User: My target is a DUF2442 domain-containing protein from Pseudomonadota, and my binder is a nanobody.

Target: MHTHANAEEDRTPEIIPPITPSAPWRVREVEPRPQFRLWVRFNDGTEGDVDMAGLVRSSGAGVFAALRDEMLFRQVRLECGAVTWPGDLDLAPDAMYEAIKVHGEWVVE

Starting nanobody: QVQLVESGGGLVQPGRSLRLSCAASGYDISRRTVAWYRQAPGKQRELVASIYAGDEPGYADSVKGRFTISRDNGKNTVYLQMNSLKPEDTAVYYCNVPARDYWGQGTQVTVSS

Predicted starting complex, target first:
């Protein structure tokens, strides 16, 4: 049974590629904020905001329309360096990284 | 080393109140979102309440109006005040800090006549 305590028993051994730096576009921290915004920090220390309000509220939201339920939005977590919600909704970390690297934020449309 | 320690659970009769605490050590949660989840036997874990860093709370519909989440930044602690408890509130309650995916070990709440 998976436990939510700090004692984690199913961790795999850390396997690091020999010389390849950690993928800088992997997300290390995510913080949900009001109005469908996130703050993120990547492996390389880059940080910035993600503004999802336009996507979530649009008629073209697709599967992301579920996040209009703010209580679902608040359940954001990290999985394998990607921002993820229940139901396997996730954001591409490389697209996020590029937008934040260039503009300091990613306004998702 | 980071620990989140939940406390305040217990056995109570329907209609009574409990106050849960989530005390963090090794990590400052005063500027972080903190969430309370619960899991009843045989059911999926569900979000009950969360409080953003700016203190804006959010609640599941099933607890809205009965539960209040709050924080005491001086004690690095987040609380869940649970009023008008019902048998369906019976679960293990966990606190969570999403930014680093920290979890406590949980505290049992049992509401039974």
């Amino acid at each position: 049974m998976h436990t939510h305590a700090n004692a984690e028993e199913d961790r795999t051994p850390e396997i690091i590629p020999p010389i390849t730096p950690s993928a800088p576009w992997r997300v290390r921290e995510v913080e949900p904020r009001p109005q469908f915004r996130l703050w993120v920090r990547f492996n390389d220390g880059t940080e910035g905001d993600v503004d999802m309000a336009g996507l979530v509220r649009s008629s073209g939201a697709g599967v992301f329309a579920a996040l209009r339920d703010e209580m679902l939005f608040r359940q954001v977590r990290l999985e394998c360096g990607a921002v993820t919600w229940p139901g396997d909704l996730d954001l591409a970390p490389d697209a996020m990284y590029e937008a934040i690297k260039v503009h300091g934020e990613w306004v998702v449309e | 080393q980071v620990q989140l320690v939940e406390s305040g659970g217990g056995l109570v009769q329907p209609g009574r109140s409990l106050r849960l605490s989530c005390a963090a050590s090794g990590y400052d949660i005063s500027r972080r979102t903190v969430a309370w989840y619960r899991q009843a036997p045989g059911k999926q874990r569900e979000l009950v309440a969360s409080i953003y860093a700016g203190d804006e709370p959010g609640y599941a519909d099933s607890v809205k109006g009965r539960f209040t989440i709050s924080r005491d930044n001086g004690k690095n602690t987040v609380y869940l005040q649970m009023n008008s408890l019902k048998p369906e509130d019976t679960a293990v309650y966990y606190c969570n800090v999403p930014a680093r995916d920290y979890w406590g070990q949980g505290t049992q709440v049992t509401v039974s006549s």

What is the site like?

Model: It combines a target strand, R28 to P34, with a helical patch carrying E70, M71, R74 and Q75. Numbering is sequential along each chain, without an antibody scheme. All structures here are predicted, and each effect rests on a computed assessment of the interface rather than a measurement.

User: With the starting design as the reference, what do R31N and A53K do?

Model: The pair is predicted to bind more weakly. R31 in CDR1 and A53 in CDR2 only graze target E31, and the variant cannot be placed reliably, so the contacts do not explain the loss.

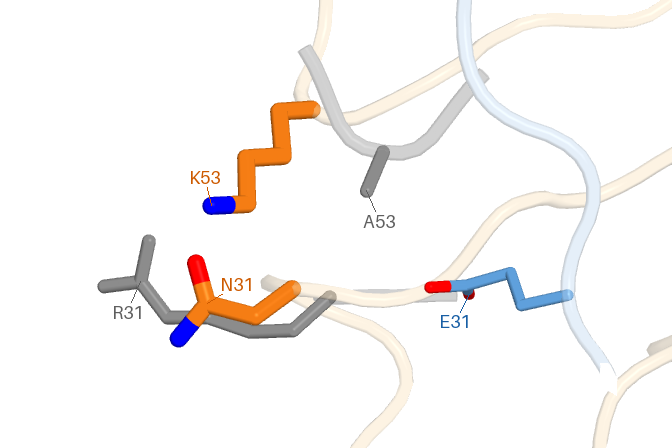
R31N and A53K near target E31, with old side chains gray, new ones orange and target residues blue. Only one of the repeated predictions is pictured each time, with dashes for its possible hydrogen bonds; a bond that most other predictions lack is treated as absent in the text.

User: What about Y52W with Y59I, both in CDR2?

Model: This round comes out behind in the prediction. Y52 rests against target P32, R33, P34 and R74 and hydrogen bonds to E70, while Y59 just brushes target M71. The variant's pose is uncertain. Tryptophan is bulkier and lacks tyrosine's hydroxyl, which may matter, but neither replacement is isolated.

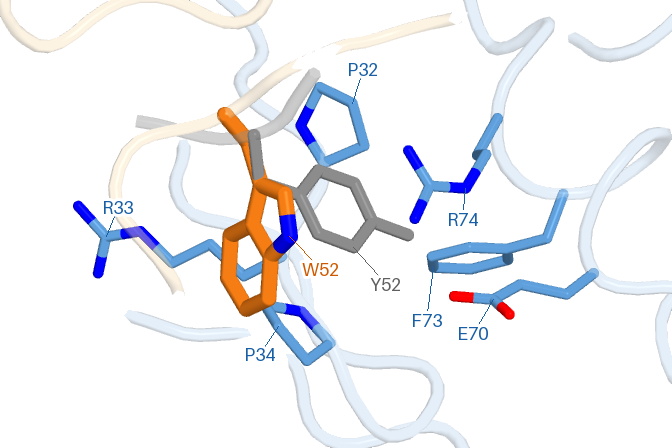
Y52W laid onto the earlier pose, among target P32, R33, P34, E70 and R74.

User: And A53P alone?

Model: The modelled interaction gets stronger, making this the reference. Proline lightly touches target E31, as alanine does, and also R33. Binder R32 gains a salt bridge to target E31, while binder T33 trades a hydrogen bond to that glutamate for packing. Proline may help by stiffening CDR2 in a suitable shape.

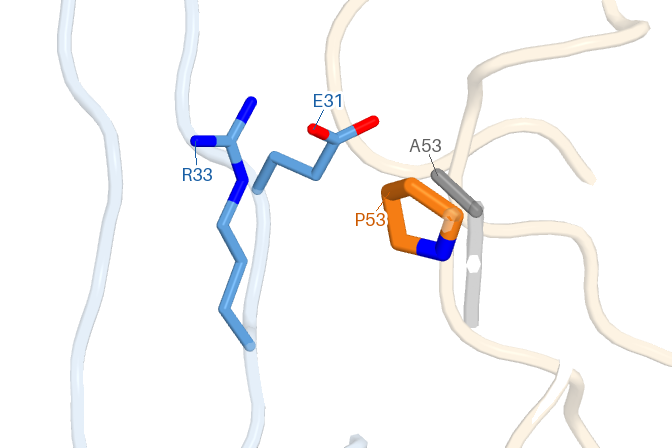
A53P beside target E31 and R33.

User: How do R32W and T33Y fare in CDR1?

Model: They are strongly disfavored by the calculation. In the reference, R32 pairs with target E31 and leans on W39, while T33 hydrogen bonds to target E31 and the backbone of P32. No dependable pose emerges afterward. Two large rings may crowd this close approach to the strand, though either could be responsible.

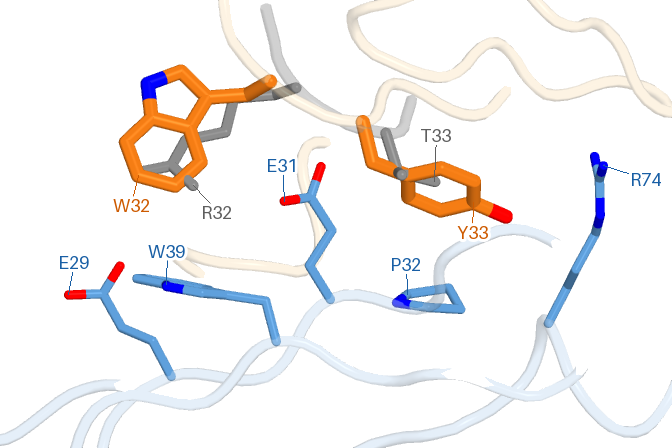
R32W and T33Y with target E29, E31, P32 and W39.

User: What does G58L do?

Model: It is predicted to bind more weakly. This CDR2 glycine skims target M71 and R74, whereas leucine presses against both and E70. Binder T33 and E56 gain hydrogen bonds, but binder R32 loses its salt bridge to target E31. The added bulk may shift the fit unfavorably.

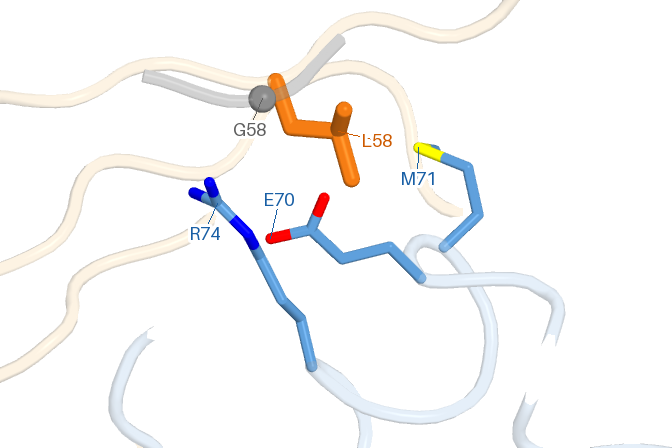
G58L beside target E70, M71 and R74.

User: What about R32P?

Model: The modelled interaction gets much weaker. Proline cannot reproduce arginine's salt bridge to target E31 or its reach to W39, and the binding position becomes uncertain. It also restricts the backbone, possibly distorting CDR1 beside binder T33.

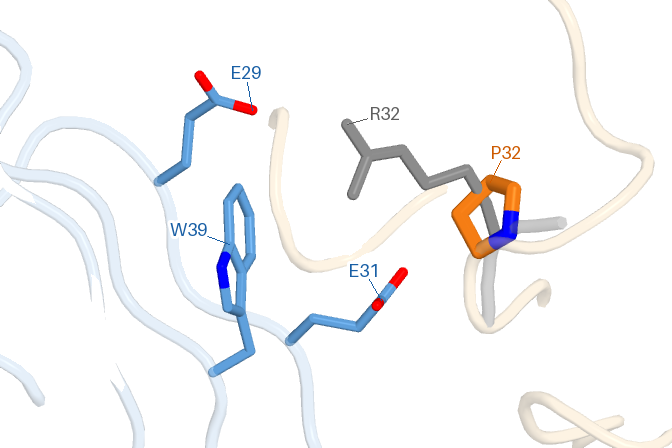
R32P overlaid on the earlier pose, with target E29, E31 and W39.

User: And P98F in CDR3?

Model: It comes out far behind in the prediction. Binder P98 sits against target P32, and the phenylalanine variant has no reliable placement. A large ring may not fit, or the loop may need proline's rigidity.

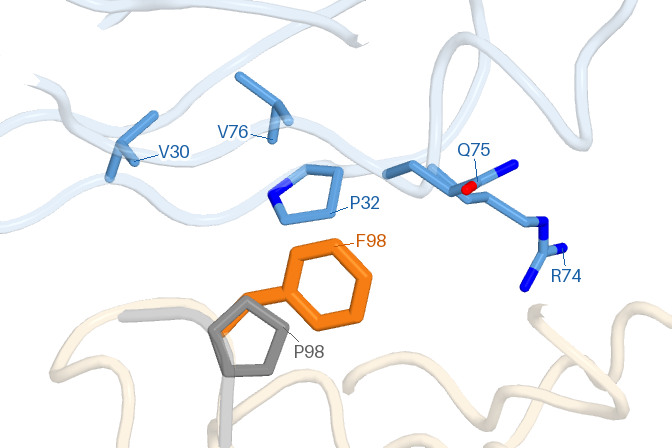
P98F laid onto the earlier pose, near target V30, P32 and V76.

User: How does S50D fare in CDR2?

Model: The calculation strongly disfavors it. S50 makes backbone and side-chain hydrogen bonds with target R74. Aspartate could in principle pair with arginine, yet no trustworthy pose results, suggesting that serine's size and geometry matter more than complementary charge.

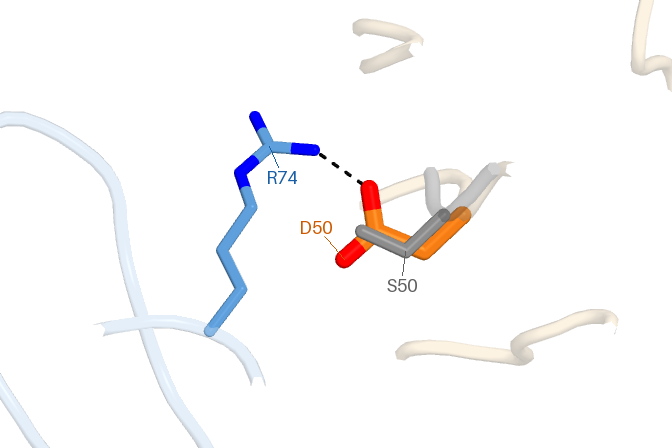
S50D beside target R74.

User: What happens with R32F and P57A together?

Model: The pair is predicted to bind more tightly and joins A53P in the reference. F32 gives up arginine's salt bridge and only brushes target E29 and E31, but removes a positive charge near target R33 and R41. In CDR2, A57 loses proline's backbone hydrogen bond to target R74. Binder T33 regains its hydrogen bond to target E31, and framework Y37 settles against target Q75. Less repulsion may outweigh the lost contacts, though neither replacement can be credited alone.

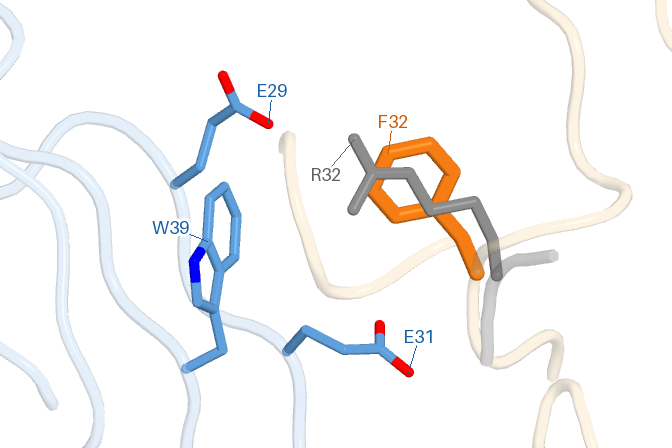
R32F with target E29, E31 and W39.

User: What about A99Y?

Model: Predicted binding is much weaker. A99 in CDR3 hydrogen bonds to target V30, backbone to backbone. The variant's pose is unresolved, but tyrosine may be too large to let the two chains meet so closely.

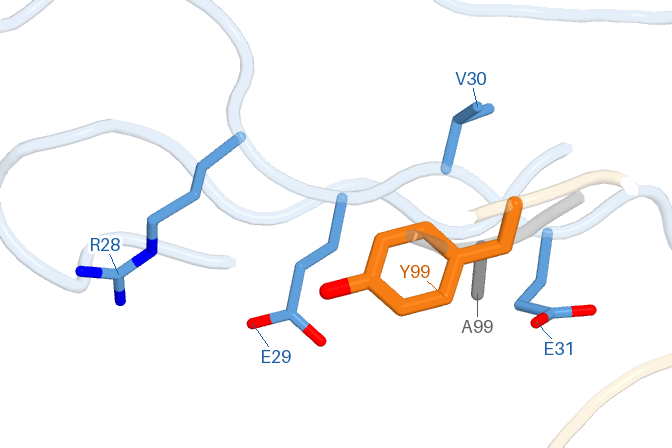
A99Y along target R28, E29, V30 and E31.

User: And I51L?

Model: The modelled interaction is essentially unchanged, so the reference keeps I51. Both side chains leave this CDR2 position hardly in contact with target R74, which fits a neutral swap between similar hydrophobic residues.

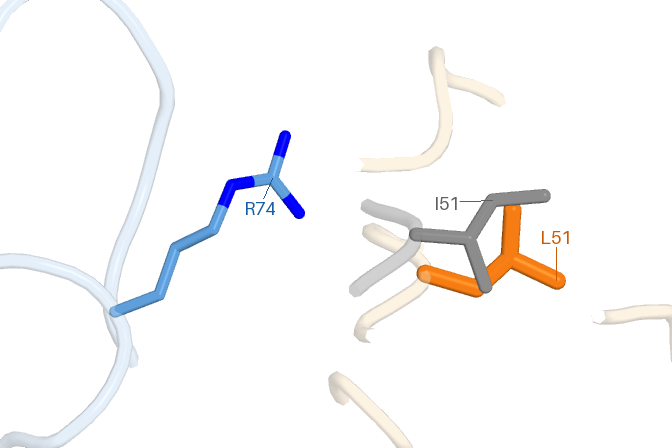
I51L near target R74.

User: How does Y52T fare?

Model: It is predicted to bind far more weakly. Binder Y52 lies across target P32, R33, P34 and R74 and hydrogen bonds to E70, while the threonine variant has no clear placement. Threonine keeps a hydroxyl but is probably too short to reach both strand and helix.

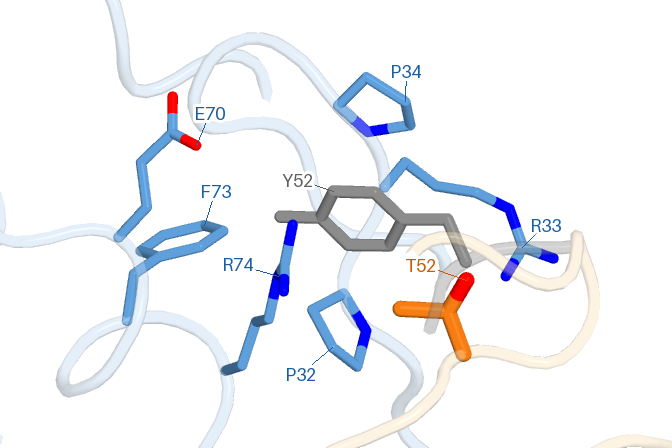
Y52T among target P32, R33, P34, E70 and R74.

User: What do R100H and D101L do in CDR3?

Model: This round falls far behind in the prediction. H100 keeps arginine's packing against target E29 and adds a hydrogen bond to it. D101 grazes target L78, and L101 grazes both that residue and R77. These contacts do not account for the drop.

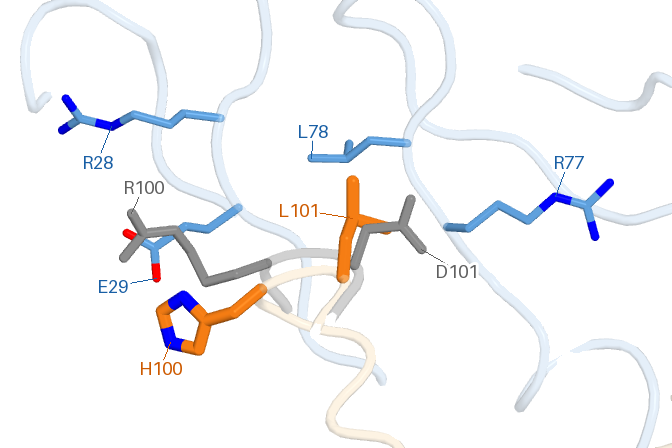
R100H and D101L with target R28, E29, R77 and L78.

User: How about S50M?

Model: The modelled interaction weakens sharply. Methionine lacks the hydroxyl that serine offers target R74, and the variant cannot be positioned with confidence. Together with S50D, this suggests a tight spot suited to a small, neutral, polar residue.

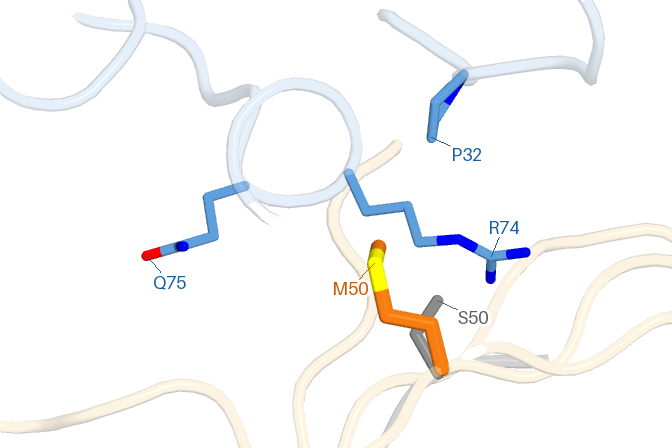
S50M laid onto the earlier pose, near target P32, R74 and Q75.

User: What does R100G do?

Model: It is favored by the calculation and is carried into the reference. Glycine gives up packing against target E29 and only skims R28, while binder F32 now rests on target E31. Removing a bulky side chain or adding flexibility may let the loops settle better.

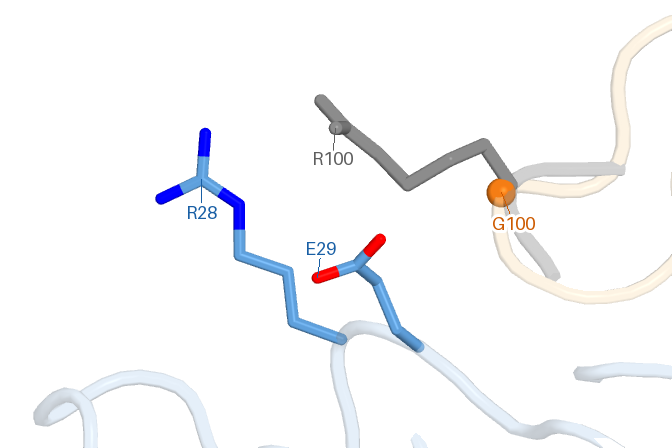
R100G near target R28 and E29.

User: And Y52H with P98L?

Model: They are predicted to bind much more weakly, so the reference stands. Y52 spans target P32 to P34, R74 and E70, while P98 now lightly touches target V30, P32 and V76. The variant has no convincing pose. Histidine may be too short to bridge strand and helix, and leucine may alter CDR3, but their effects cannot be separated.

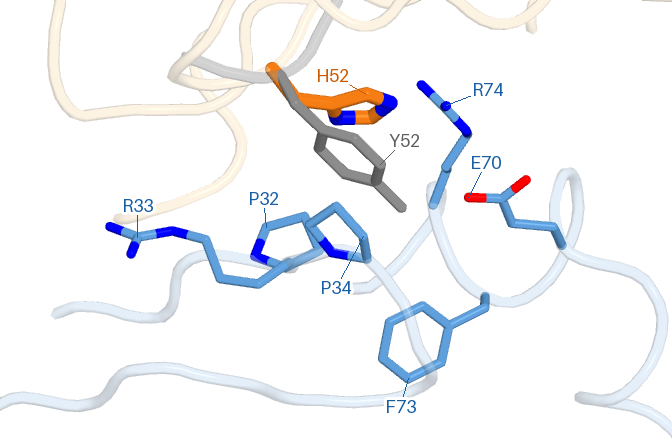
Y52H overlaid on the earlier pose, among target P32, R33, P34, E70 and R74.

User: Which design is best overall?

Model: The one carrying R32F, A53P, P57A and R100G, which is predicted to bind far more tightly than the start and has a confidently modelled interface.

Its sequence: QVQLVESGGGLVQPGRSLRLSCAASGYDISRFTVAWYRQAPGKQRELVASIYPGDEAGYADSVKGRFTISRDNGKNTVYLQMNSLKPEDTAVYYCNVPAGDYWGQGTQVTVSS

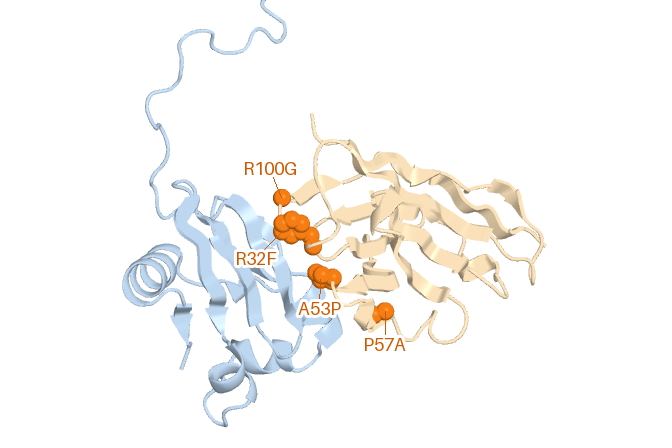
The whole final complex, target pale blue and binder pale orange, with changed side chains as orange spheres.

User: What does this target want from a binder?

Model: The predictions favor hydrogen bonds along the target strand, from binder Y27 to E29, T33 to E31 and P32, and a small A99 to V30. They favor serine at binder position 50 against target R74, and tyrosine at 52 linking strand and helix. Framework Y37 and L47 cover target Q75, with L47 also on M71.

In the binder's loops, they prefer proline at 53 and 98, glycine at 100, and phenylalanine at 32 together with alanine at 57. They disfavor proline at 32, replacing Y52, and larger side chains at 50, 58, 98 or 99.